# Side-chain substitutions in a minibinder against a UPAR/Ly6 domain-containing protein

Target sequence, from the *Anabas testudineus* UPAR/Ly6 domain-containing protein: MKTVILALLVLLVVNQSEGLRCRCGGKKICSSPIETCTRLADACGSIIITAGSMPSFSRGCVSSRDCMRMNYPGISSCHSCGFDLCN

Starting sequence of the 94-residue minibinder: NLRRIIELLERFIDALRRGRFDEALRFLEEIVRIAERDPEISPRLRENLRNFRHMYREFVEDEDLDEESIRTFVGFFIEIAEALIDALRELLHS

The two are predicted to dock like this:
Amino acid sequence: MKTVILALLVLLVVNQSEGLRCRCGGKKICSSPIETCTRLADACGSIIITAGSMPSFSRGCVSSRDCMRMNYPGISSCHSCGFDLCN
Amino acid sequence: NLRRIIELLERFIDALRRGRFDEALRFLEEIVRIAERDPEISPRLRENLRNFRHMYREFVEDEDLDEESIRTFVGFFIEIAEALIDALRELLHS
Repeated sequence: MKTVILALLVLLVVNQSEGLRCRCGGKKICSSPIETCTRLADACGSIIITAGSMPSFSRGCVSSRDCMRMNYPGISSCHSCGFDLCN
Repeated sequence: NLRRIIELLERFIDALRRGRFDEALRFLEEIVRIAERDPEISPRLRENLRNFRHMYREFVEDEDLDEESIRTFVGFFIEIAEALIDALRELLHS
């Protein structure tokens, strides 16, 4: 009885985590190395800033639309992908 | 004039953190004006600063961005500005 109830509660919690899961890190400030995206972020992103002396990296949840707008020669690039932990 | 550009980039970051996006644009416009007139600014750096202004202006002009996208772009532009500051400080000390 208790084991079945505990298993059902775990399943309910897992089912409520419906957002895409992405690695979070680099220059981005992250509360966890894996973040669950809001509905507005449909992708996992990898951002490279090339404007400085050395490239810097950020990873996290992003909208694919915003990511496409983060590409500019000499400044930055953004790659997005649409499945869990693909970044 | 590298020091002046660094000072303006720091003000740009501060304005972004306060949500003053038009104020930040004015700082970036001034940075580009200085870079265009200063022969010590390399052509690559000058082009990068012009491109940064272009990207930022498009952000400021986009009235359809949601709050999450705004936060994402603000962080993105701060990272770029910090990278530029670091590169310029290295030039001052080389």

The site combines a hydrophobic patch (target I47, I49, M70 and I75) with the target's charged D66 and R69, aromatic Y72 and loop around A51. The binder meets it through helices 3 and 4 and their connecting loop. All structures and binding effects described here are computed and await experimental confirmation. Each mutant is made from and compared with the baseline, the best design so far.

## N51H/D62R/F73M

With N51H/D62R/F73M in place, predicted binding is far weaker than for the baseline. In the binder's loop, D62R replaces a salt bridge to target R69 with a like charge, while M73 in helix 4 loses the phenylalanine's contacts with target R69 and M70. Either could outweigh the new hydrogen bond from binder H51 to the target's P73 backbone.

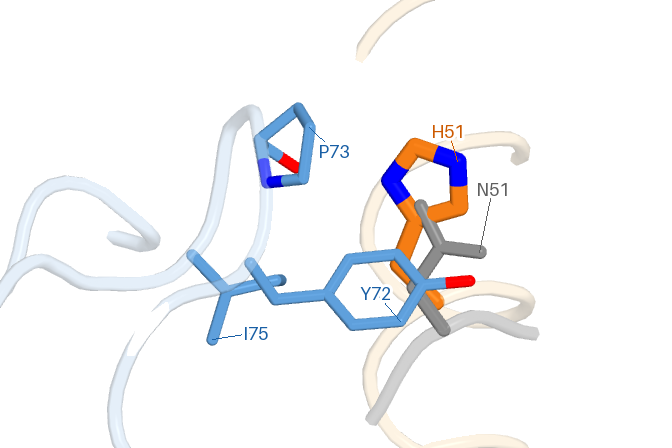
N51H beside target Y72, P73 and I75, with the old side chain gray, the new one orange and target residues blue. These views use one predicted model apiece and draw its polar contacts as dashes; the text follows the consensus of the predictions, so the two can differ.

## F73I

F73I amounts to a large predicted downgrade. The binder's phenylalanine lies against D66, R69 and M70 of the target, whereas isoleucine reaches only D66. The shorter, branched side chain apparently cannot span this surface.

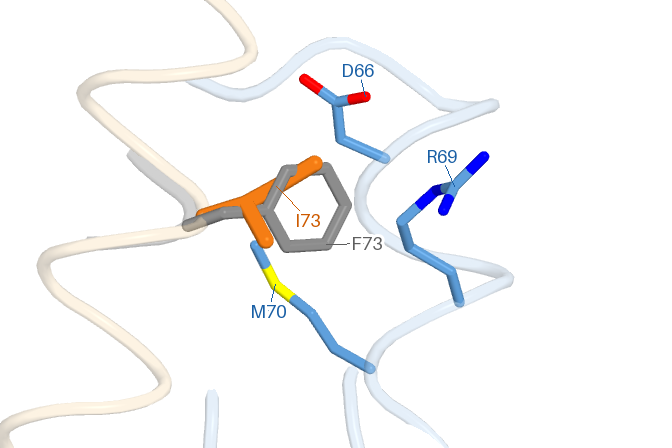
F73I with target D66, R69 and M70.

## L84G/E90I

Upon L84G/E90I, the complex is expected to form far less readily. In helix 4, glycine gives up the leucine's contact with target A51, and isoleucine cannot keep the glutamate's hydrogen bond to target S53. Contacts elsewhere with target I75 and S58 also lapse. Glycine may additionally destabilize the helix.

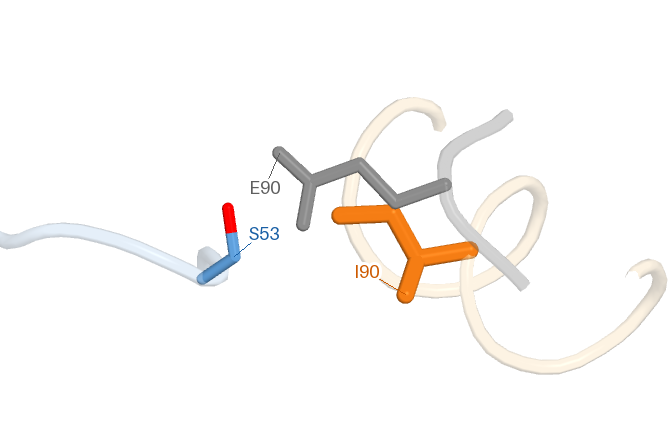
E90I with target S53.

## N48M

For N48M, the prediction is little change in binding. This helix 3 position exchanges a hydrogen bond to the target's G74 backbone for nonpolar contact with target A51, while staying against target I75. The changes may roughly cancel, and the baseline stands.

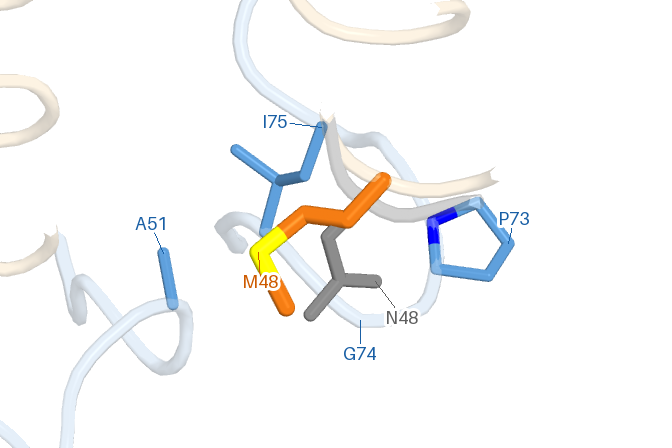
N48M with target A51, P73, G74 and I75.

## F76D/E79L

With F76D/E79L in place, computed binding is far weaker. The mutant cannot be placed reliably on the target, so its contacts are unknown. In the baseline, binder F76 rests among target I47, I49, M70 and S76, and binder E79 hydrogen-bonds to target S58. Burying a carboxylate where the ring sat would probably be costly.

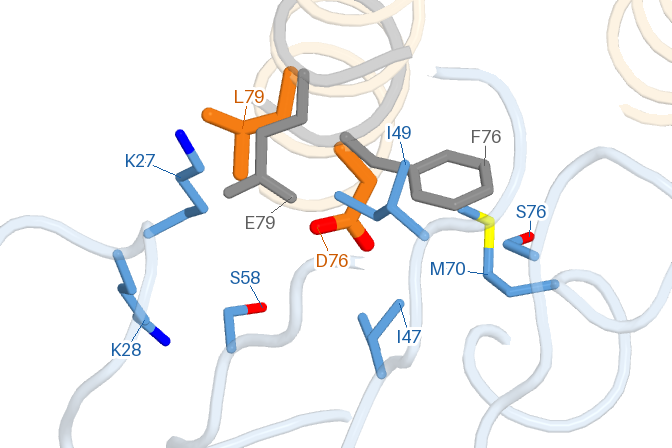
F76D/E79L with target residues including I47, I49, S58, M70 and S76.

## H54Y

H54Y is best regarded as neutral for predicted binding. Both rings lie against target Y72 from helix 3, suggesting that either aromatic side chain serves. Binder D66 loses contact with target L40, and the substitution is not kept.

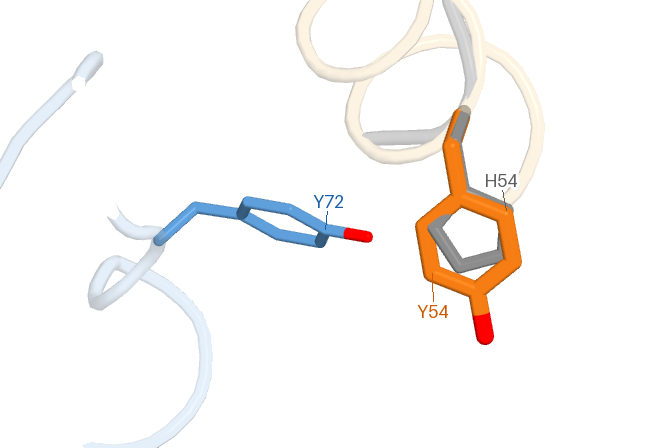
H54Y with target Y72.

## E68L/E79W

Upon E68L/E79W, the modelled complex forms about as readily as before. The tryptophan spreads over target K27, I47, I49 and S56 to S58, hydrogen-bonding to S56 instead of S58. However, binder position 68 loses its hydrogen bond to target T38, and binder F76 loses target I47. The broader contact brings no net gain, so the baseline remains.

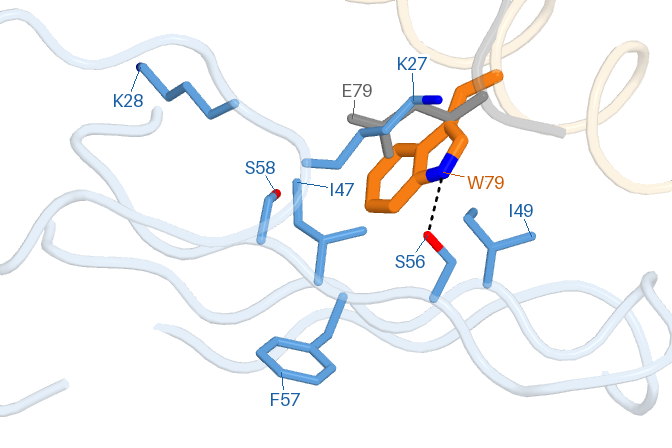
E79W with target residues including K27, I47, I49, S56 and S58.

## N51G

For N51G, the prediction is enhanced binding, and this mutant becomes the baseline. The asparagine in helix 3 leans on target Y72 and I75, which glycine only grazes, and binder E79 loses its hydrogen bond to target S58. These contacts do not explain the gain.

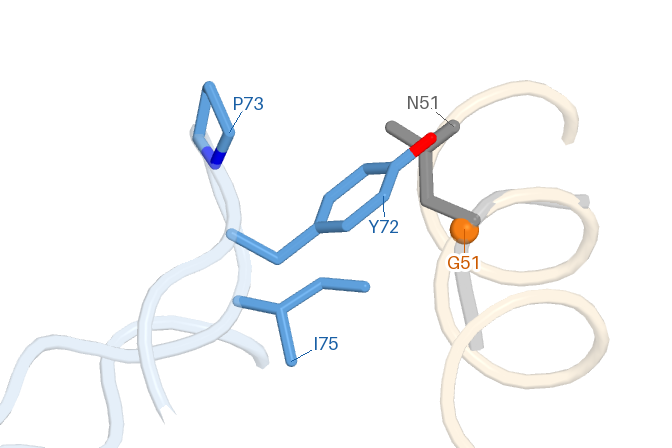
N51G with target Y72, P73 and I75.

## M55P/A83E

With M55P/A83E in place, predicted binding is far weaker than for the baseline. Binder M55 covers target M70, Y72 and I75, but proline retains only Y72. The new glutamate forms a salt bridge with target K27 and a hydrogen bond to target S56. Proline lacks an amide hydrogen and may distort helix 3, consistent with binder H54 also losing target Y72.

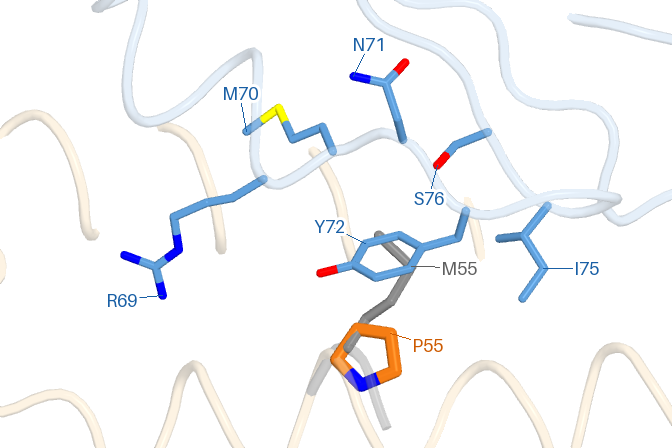
M55P with target residues including M70, Y72 and I75.

## H54I/F76V

H54I/F76V represents a large downgrade in computed binding. The isoleucine scarcely reaches target Y72, and the valine keeps target M70 while losing I47, I49 and S76. Binder M55 also parts from target I75. Poorer coverage of the hydrophobic surface is a likely cause, although neither substitution is isolated.

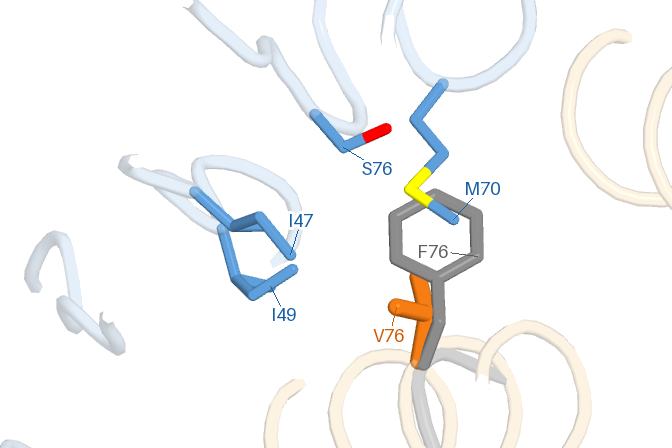
F76V with target I47, I49, M70 and S76.

## L84F/E90L

Upon L84F/E90L, the complex is predicted to form about as readily, and the baseline is retained. Phenylalanine preserves the contact with target A51, while the new leucine forfeits the hydrogen bond to target S53. That bond thus seems dispensable, pointing to glycine as the likelier liability in L84G/E90I.

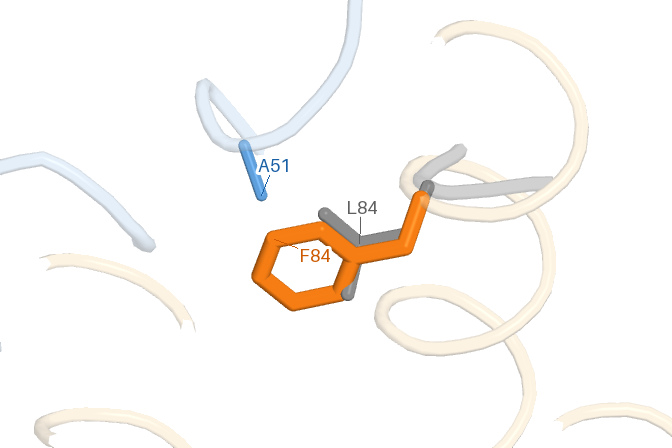
L84F with target A51.

## F76L/E79D/I80R

For F76L/E79D/I80R, the prediction is greatly reduced binding, with no dependable model of the complex. In the baseline, binder F76 and I80 cover the hydrophobic patch, and binder E79 touches target K27. Arginine at 80 would bring a bulky, charged group against target I49 and I75, a plausible but unisolated cause.

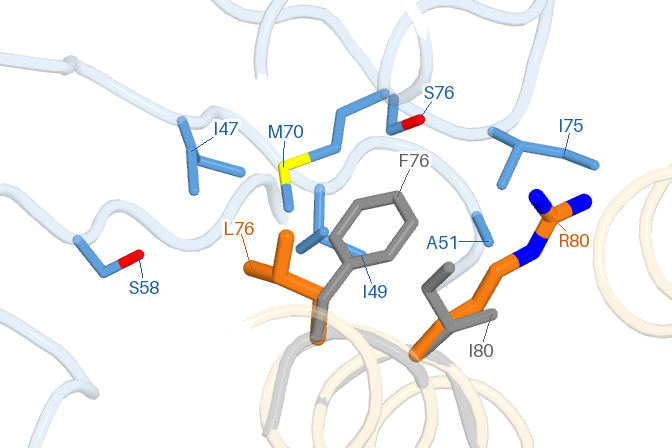
F76L and I80R laid onto the earlier design's pose, with target residues including I47, I49, M70 and I75.

## E68Y/A83N

With E68Y/A83N in place, predicted binding is stronger, and both helix 4 substitutions enter the baseline. Tyrosine gives up the glutamate's hydrogen bond to target T38 and lies against target L40 and A41. Where alanine made little contact, asparagine touches target I49 and hydrogen-bonds to target S56 and the backbone of A51 and M54. Binder R44 also gains hydrogen bonds to that loop's backbone.

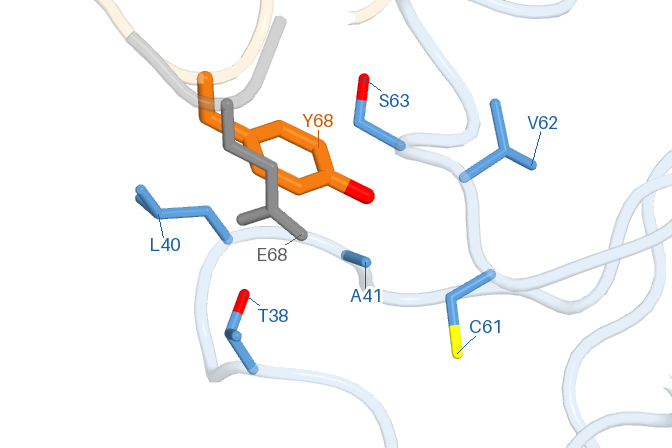
E68Y with target residues including T38, L40, A41 and C61.

## E79N/N83A

E79N/N83A can be considered neutral for predicted binding and is not carried forward. Binder position 79 loses target K27 but keeps I49, and the loop hydrogen bonds made by binder N83 and R44 disappear. This hints that Y68 matters more to the preceding gain, unless N79 compensates here.

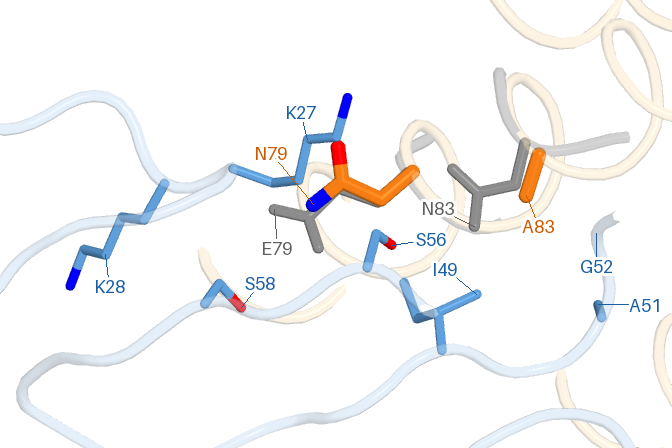
E79N/N83A with target residues including K27, I49, A51, G52 and S56.

## F73M/F76L/I80V

Upon F73M/F76L/I80V, the modelled complex forms about as readily, leaving the baseline unchanged. Methionine contacts target R69 and M70, which it misses in N51H/D62R/F73M. Leucine meets target I49 and M70, and valine keeps target I49 and I75. Smaller nonpolar residues seem acceptable while the patch stays covered. The salt bridge from binder D62 to target R69 is lost without net cost.

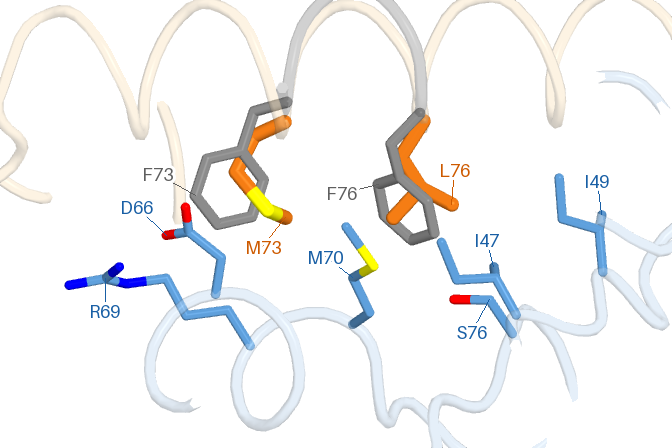
F73M and F76L with target I47, I49, D66, R69, M70 and S76.

## N48Q/D62W/E79N

For N48Q/D62W/E79N, the prediction is enhanced binding, and all three join the baseline. Glutamine preserves the asparagine's contacts, including hydrogen bonds to the target's G52 and G74 backbone, while binder N79 only brushes target K27 and I49. Tryptophan lies against target R69, whose salt bridge passes to binder D64. Giving arginine both an aromatic face and a counter-charge may help, although no mutant tests this separately.

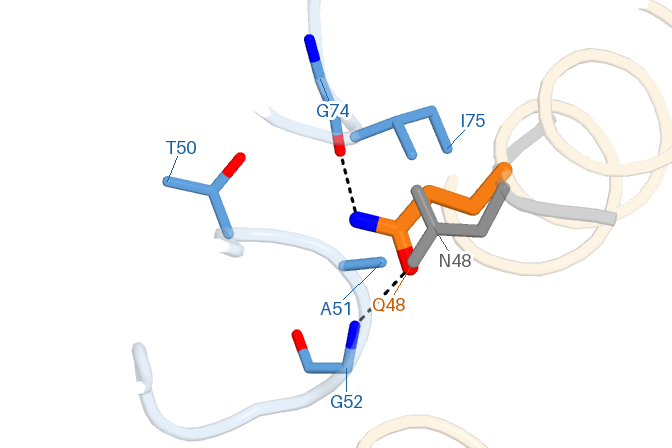
N48Q with target T50, A51, G52, G74 and I75.

## I80T

With I80T in place, predicted binding is about the same as for the baseline, which stands. Threonine keeps target I49 but loses I75, while binder F76 gains contact with target I49. A small, uncharged polar residue appears tolerable here.

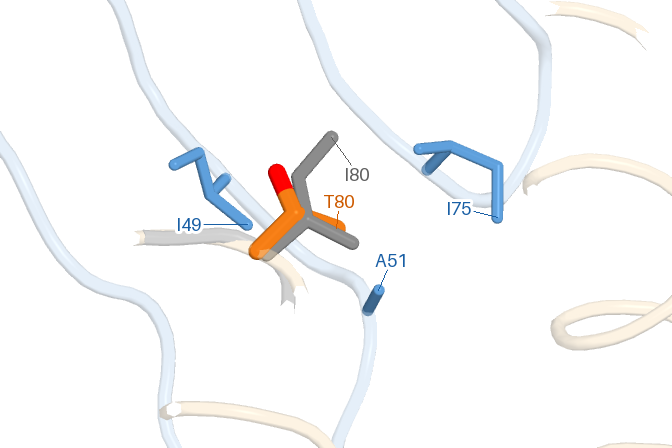
I80T with target I49, A51 and I75.

## N48Q/N51G/D62W/E68Y/E79N/A83N

The best design carries these six substitutions and is predicted to bind far better than the starting design, with a confidently modelled interface.

Final sequence: NLRRIIELLERFIDALRRGRFDEALRFLEEIVRIAERDPEISPRLREQLRGFRHMYREFVEWEDLDEYSIRTFVGFFINIAENLIDALRELLHS

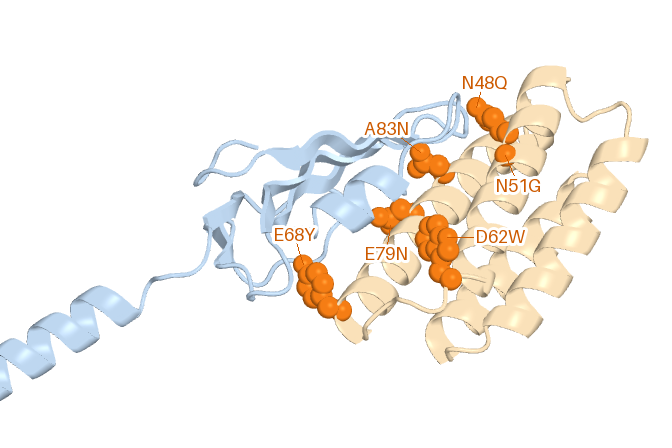
The whole final complex, with the target pale blue, the binder pale orange and side chains that differ from the start as orange spheres.

The predictions favor a binder that keeps the target's hydrophobic patch covered through positions 55, 73, 76 and 80. Methionine suits 55 and phenylalanine suits 73 and 76, although M73 and L76 serve together with V80. Position 80 also accepts isoleucine or threonine. Near target Y72, the binder fares well with an aromatic residue at 54 and glycine at 51.

Around this core, the favored combinations place binder Y68 against target L40 and A41, and binder W62 and D64 beside target R69. Amides at binder 48 and 83 suit the target's loop backbone, and leucine or phenylalanine at binder 84 covers target A51. Binder positions 79 and 90 appear permissive, and extra contacts alone do not ensure better predicted binding.

The predictions disfavor isoleucine at binder 73. On the less direct evidence of combined substitutions, they also argue against charge at 76 or 80, short branched residues at 54 and 76, a positive residue at 62 facing target R69, and helix-weakening proline at 55 or glycine at 84.